Reading a minibinder interface on a phage terminase small subunit

The starting design is a 64-residue minibinder that lays a strand and two helices against a mostly helical surface of its target, the terminase small subunit of a Burkholderia phage. All structures and binding outcomes here come from computation, not measurement.

Target sequence: MMRAKLATDQRRLKETQSVERKVEIKREILPDYVPYISEVLERDAGGQDDVVTTIMLWRLDAGDMGGAMDIARYAIRHGLAMPVHFDRTLPATVAEGFADAADVPSVLLDEVIVLTAPFDMVDQIRAKLFKSYGLALAALAPEAALAALRRAFELNDKIGVKRDIARLEALLSGKEPATGPDGGGSDA

Starting design: MIKVLKITVIENGKNVDLKILFRDKDGIFRYFKYTIFKEIADAIIGDPKTLFRYAQAILEEAYR

The predicted pose of the binder on its target:
Amino acid sequence: MMRAKLATDQRRLKETQSVERKVEIKREILPDYVPYISEVLERDAGGQDDVVTTIMLWRLDAGDMGGAMDIARYAIRHGLAMPVHFDRTLPATVAEGFADAADVPSVLLDEVIVLTAPFDMVDQIRAKLFKSYGLALAALAPEAALAALRRAFELNDKIGVKRDIARLEALLSGKEPATGPDGGGSDA
Amino acid sequence: MIKVLKITVIENGKNVDLKILFRDKDGIFRYFKYTIFKEIADAIIGDPKTLFRYAQAILEEAYR
């Protein structure tokens, strides 16, 4: 039943060209899956399930970060795999999905880093994850943000964080960026 | 207003666990457990002012 619905919804999405329109469709259809997903997560049986892993991604695309994280925790805990046509592991797919999403809270990005840390993935994906985390932290915790952005740069020196690193370095040293002498009077 | 009172730092393999004792907006004392990748944690746990500021910010995000 759910597999037949998934196939119908996937066909509808495949026939749509616009990314913005695909997001609208996902927001329309995702409520239909809530009873099934809720029961799967509650049972905690850990069966391999292409509906579960596909809905995880659609929740991310639709901006439901919390709902996607609920599935991600379950899927990683049970060692679930992505559907066979995917060329990435489930932990790598989770890491890239959250890294690419807009406006993810820093506490969720930290949880993704921690959950996916034991798993192998290409450096480029992990760099995106640390970049997103560092940018989310920049105002809240500049010291941790700098550490995260430096890690992203170590993994991928083309990730595009040099300016952000320089800005945070200047902020933390008490200097205005590249404009004047060190203002040496910062209080501790 | 949330107020951070005490932070216990526990190394846990490649992670660092923070146990944060705080008083919430209603005046209730609570613990918040927060796990950070150790490489990131090392940037903040060595300076108490930085650690308390970080904990305050994380709690305010989590308890909005």

From the binder's third strand, Tyr34, Thr35 and Phe37 reach a stretch of target including Val107, Asp110, Ile113 and Val114. Its first helix sets Ile40 among target Phe130, Tyr133 and nearby alanines, and pairs Glu39 with target Arg151. Its second helix pairs Arg53 with target Glu143, while Glu61 hydrogen-bonds to target Ser106 and Val107. Each round makes replacements in the binder and is compared with the working design, the best so far.

Round 1. Q: What does N15F/T35F/I40T do to the starting design? A: The variant is predicted to bind far more weakly and is dropped. It has no reliable pose, so only the old contacts offer clues. Binder Ile40 lies in a largely nonpolar hollow that plausibly suits threonine poorly, and the new phenylalanines may crowd target Val114.

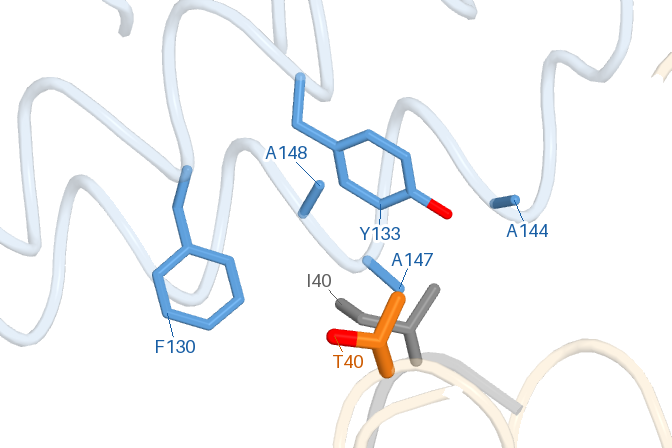
I40T is shown beside target Phe130, Tyr133, Ala144, Ala147 and Ala148, with the old side chain gray, the new one orange and target residues blue. Throughout, dashed lines are the polar contacts of just the one model drawn; the discussion ignores those that don't recur across predictions.

Round 2. Q: How does T50Y/Y54V/A57Y, in the second helix, fare? A: The modelled interface deteriorates sharply, and the starting design stays. The variant cannot be placed with confidence. Bulky tyrosines may not fit where small residues meet target Glu143 and Leu140, while valine would shorten the binder's reach toward target Ala141 and Ala144.

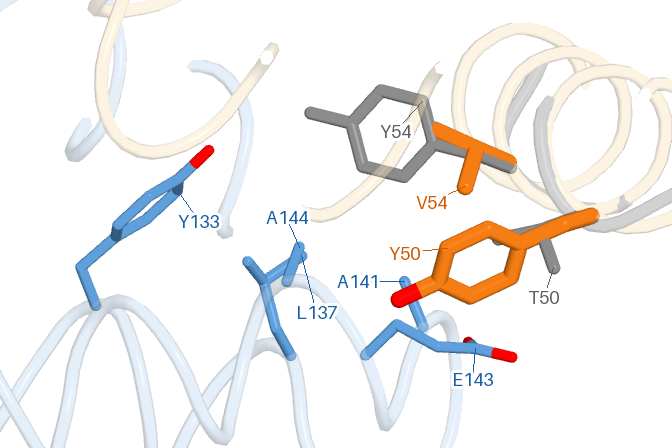
T50Y and Y54V are shown near target Tyr133, Glu143 and Ala144, with the variant overlaid on the earlier pose.

Round 3. Q: What follows from F37H/T50A/Q56Y? A: It comes out ahead in the prediction and becomes the working design. Binder His37 keeps target Ile113 and Ala117 but loses Phe130. Ala50 rests on target Glu143 without threonine's hydrogen bond, and Tyr56 makes no lasting contact. Binder Tyr54 shifts from target Ala141 toward Leu137. These contacts do not clearly explain the gain.

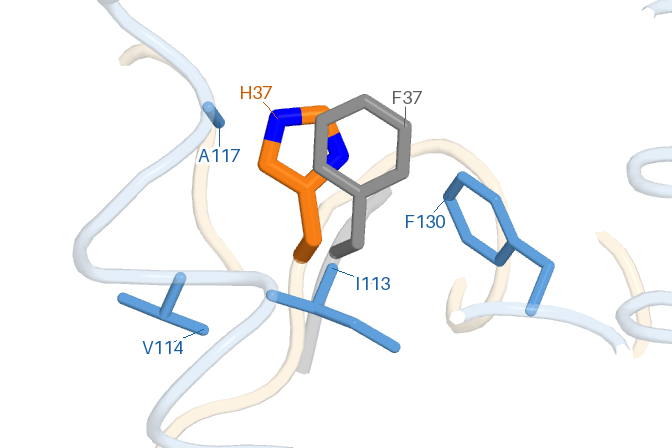
F37H is shown with target Ile113, Val114, Ala117 and Phe130.

Round 4. Q: What is the effect of K14R/P48K? A: The pair is predicted to be beneficial and is carried forward. In a binder loop, Arg14 packs against target Pro118, where lysine had no steady contact, and Tyr54 regains target Ala141. Binder Lys48 stays off the target, though removing proline might steady its helix. Either replacement could contribute.

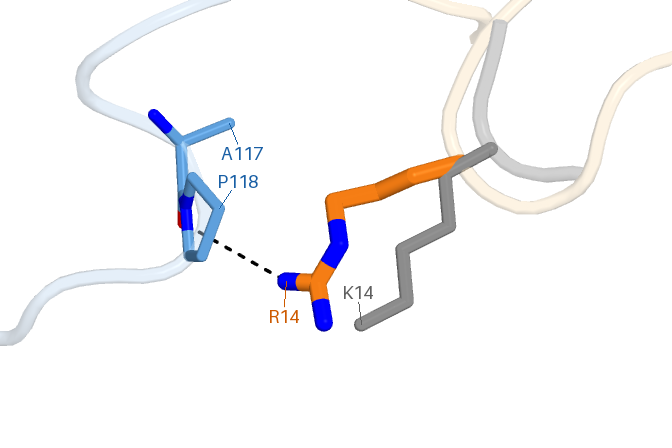
K14R is shown with target Ala117 and Pro118.

Round 5. Q: How does K49N/E61I compare? A: It is predicted to bind more weakly and is set aside. Binder position 49 has no steady contact either way. Ile61 touches target Val107 and Leu140 but cannot accept glutamate's hydrogen bonds from Ser106 and the backbone of Ser106 and Val107. These residues begin a target helix, where exposed backbone NH groups generally welcome a carboxylate, making E61I the likelier cause.

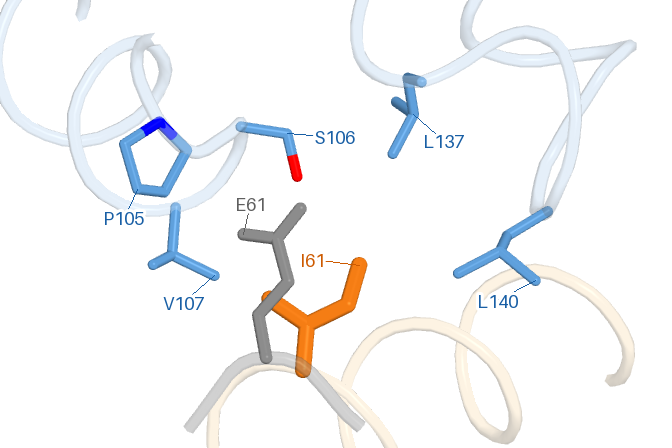
E61I is shown with target Pro105, Ser106, Val107 and Leu140.

Round 6. Q: What happens with E39L/I40F/E61Q? A: This variant comes out behind in the prediction and is not kept. Binder Leu39 packs against target Arg151 without the salt bridge. Phe40 additionally reaches target Ile113, but binder Ile44 and Ile58 lose contacts, perhaps displaced by the ring. Gln61 preserves the hydrogen bonds while giving up the charge and the packing against target Pro105 and Ser106. The causes cannot be separated.

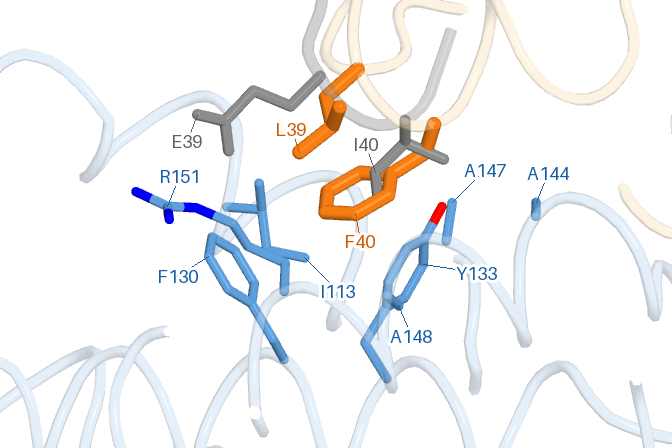
I40F and E39L are shown with target Ile113, Phe130, Tyr133 and Arg151.

Round 7. Q: Where does E39I/Y54F leave the design? A: The modelled interface improves, and both replacements are kept. Binder Ile39 lies against target Arg151 with no salt bridge. Phe54 loses the hydrogen bond to target Tyr133 and the contact with Ala141, but retains Leu137 and Ala144. Exposed salt bridges often add little, and a hydroxyl is costly to bury, so nonpolar packing may serve these sites better.

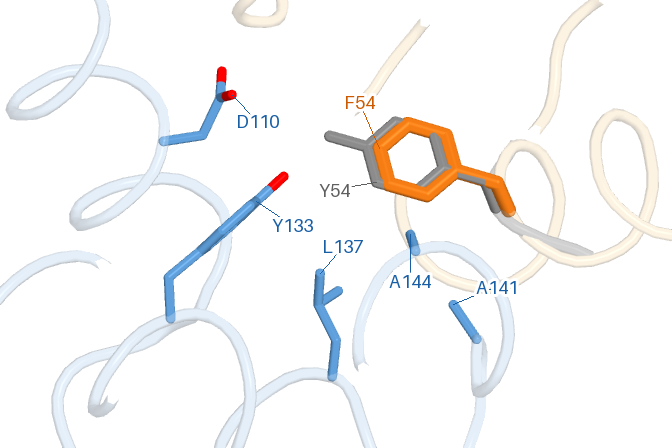
Y54F is shown with target Tyr133, Leu137, Ala141 and Ala144.

Round 8. Q: What does Y34F/I45V/A62L bring? A: It is predicted to bind more tightly and takes over as the working design. Binder Phe34 still lies against target Val107 and Asp110, minus the hydrogen bond to Asp110, and Val45 stays clear of the target. Leu62 reaches target Val107, which alanine did not, and Phe54 recovers target Ala141. Fuller nonpolar cover of Val107 is a plausible reason.

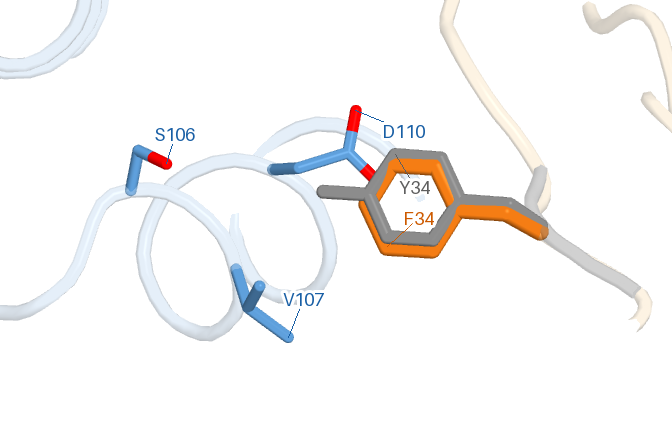
Y34F is shown with target Ser106, Val107 and Asp110.

Round 9. Q: How does I36A/I39E perform? A: The pair is predicted to be deleterious and is discarded. Binder Glu39 restores the salt bridge to target Arg151, while Ala36 loses isoleucine's faint touch on target Tyr133. Together with round 7, this suggests that the bridge is worth little, although shrinking position 36 could also account for the loss.

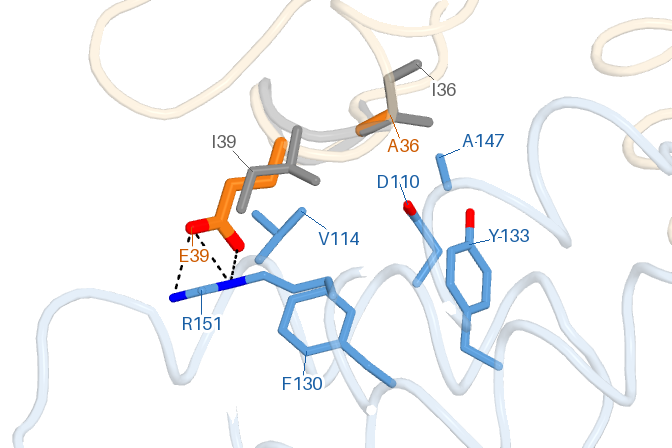
I39E and I36A are shown with target Asp110, Val114, Tyr133 and Arg151.

Round 10. Q: What comes of F29K/F34Y? A: The change is predicted to be neutral, so the working design stands. Binder position 29 remains off the target. Tyr34 recovers its hydrogen bond to target Asp110, while Phe54 slips off target Ala141. The hydroxyl appears optional, hinting that Y34F is not what drives round 8.

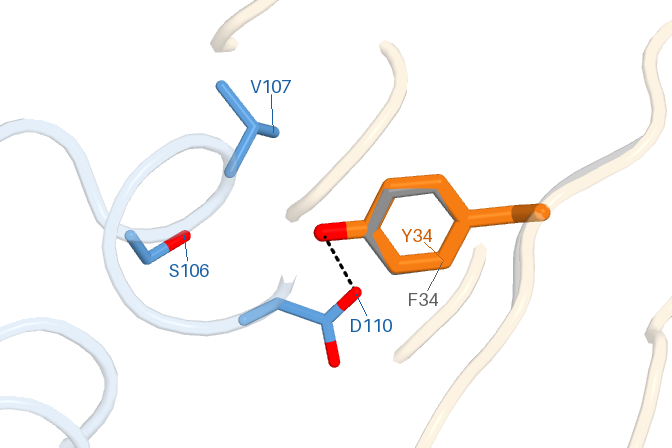
F34Y is shown with target Ser106, Val107 and Asp110, with the old binder overlaid on the new pose.

Round 11. Q: What does I36T/I44V do? A: Predicted binding stays about level, and neither replacement is adopted. Binder Thr36 exchanges light contacts for a hydrogen bond to target Asp110. Val44 covers target Glu143 and Ala144 as isoleucine does. Both retain a beta-branched shape, which may be why they are tolerated.

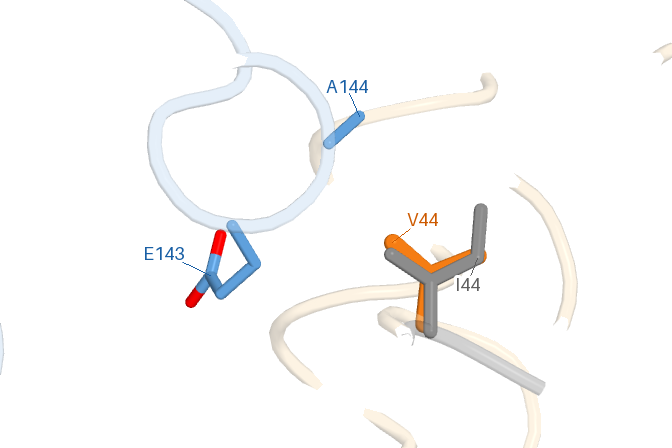
I44V is shown with target Glu143 and Ala144.

Round 12. Q: How does I36T/E60K/Y63F turn out? A: The modelled interface is essentially unchanged, and the working design remains. Binder Thr36 again bonds to target Asp110 with no evident benefit. Position 60 only grazes target Leu140 with either charge, and position 63 makes no steady contact, so both seem peripheral.

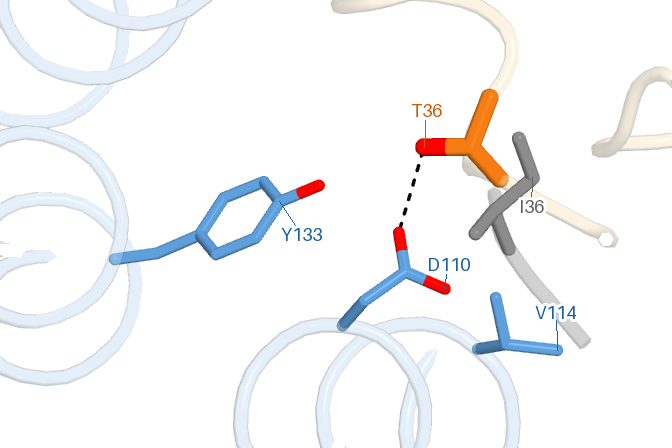
I36T is shown with target Asp110, Val114 and Tyr133.

Round 13. Q: What results from A50I/R53F/I58V? A: It comes out far behind in the prediction and is dropped. Binder Phe53 forfeits the salt bridge to target Glu143 and finds no other partner. Ile50 puts more bulk against that glutamate, Val58 hardly reaches target Val107, and Phe54 loses target Leu137. The second helix seems to loosen at several points together.

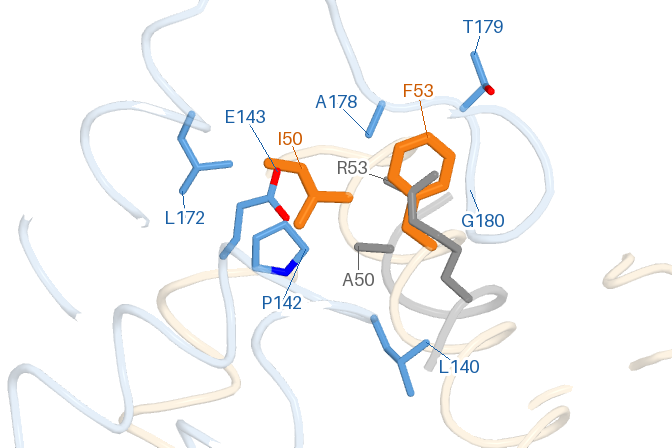
R53F and A50I are shown with target Leu140, Pro142 and Glu143.

Round 14. Q: What is the effect of I36E/E61R? A: The pair is predicted to be strongly deleterious and is not retained. Binder Glu36 hydrogen-bonds to target Tyr133 but brings negative charge close to Asp110. Arg61 loses the bonds to target Ser106 and Val107, merely brushing Val107 and Leu140. Both charges look mismatched to their surroundings, and either could dominate.

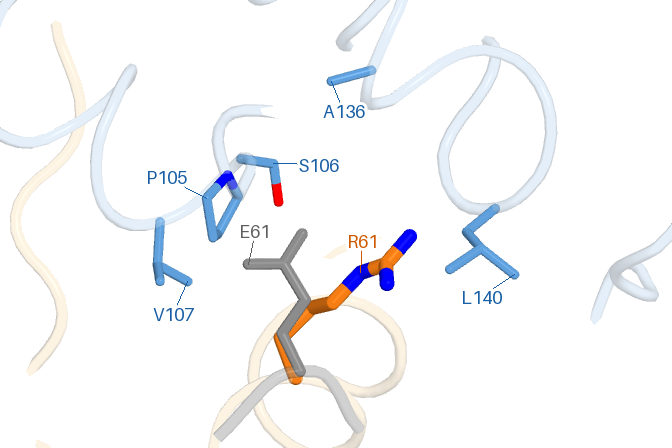
E61R is shown with target Pro105, Ser106, Val107 and Leu140.

Round 15. Q: How does R14L/H37Y/R53I fare? A: It is predicted to bind more weakly, leaving the working design in place. Binder Leu14 matches arginine's packing against target Ala117 and Pro118, and Tyr37 adds target Ala117 and Phe130. Ile53 touches target Ala141 but abandons the Glu143 salt bridge. That loss, shared with round 13, is a likely contributor.

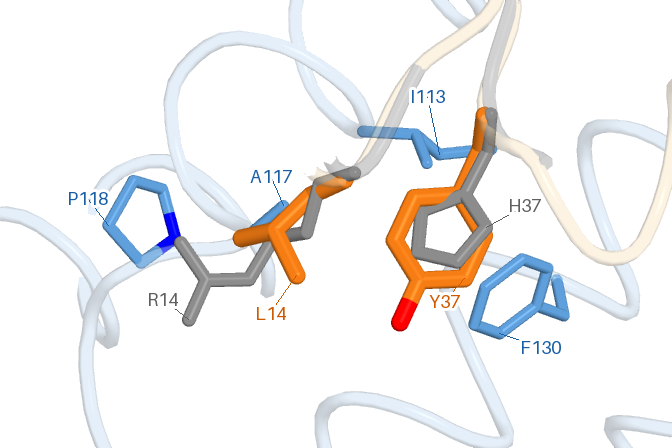
H37Y and R14L are shown with target Ile113, Ala117, Pro118 and Phe130.

The best design overall comes from round 8 and carries K14R/Y34F/F37H/E39I/I45V/P48K/T50A/Y54F/Q56Y/A62L. It is predicted to bind far more tightly than the start, with a confidently modelled interface.

Final design: MIKVLKITVIENGRNVDLKILFRDKDGIFRYFKFTIHKIIADAIVGDKKALFRFAYAILEELYR

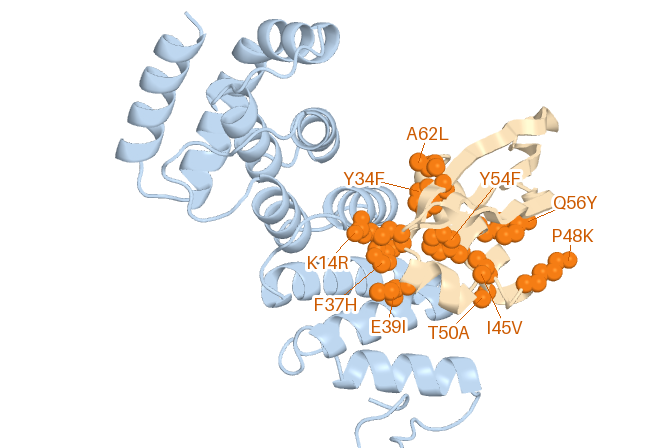
The final complex is shown with the target pale blue, the binder pale orange and side chains that differ from the start as orange spheres.

What this target wants must be inferred from replacements made in groups. The predictions favor a nonpolar center, with binder Ile40 against target Tyr133, Ala144, Ala147 and Ala148, Phe54 against target Leu137 and Ala144, and isoleucine or valine at 44. They favor surrounding target Val107 with an aromatic ring at 34, Ile58 and Leu62. At the edges, they favor Ile39 against target Arg151, His37 against target Ile113 and a long side chain at 14 reaching target Pro118.

Two charged binder residues appear worth preserving: Glu61 at the target helix beginning with Ser106, and Arg53 opposite target Glu143. Every variant replacing either does worse in the prediction. Additional hydrogen bonds to target Asp110 bring no apparent gain. The predictions argue against bulk at binder positions 50 and 57, threonine or phenylalanine at 40, and negative charge at 36.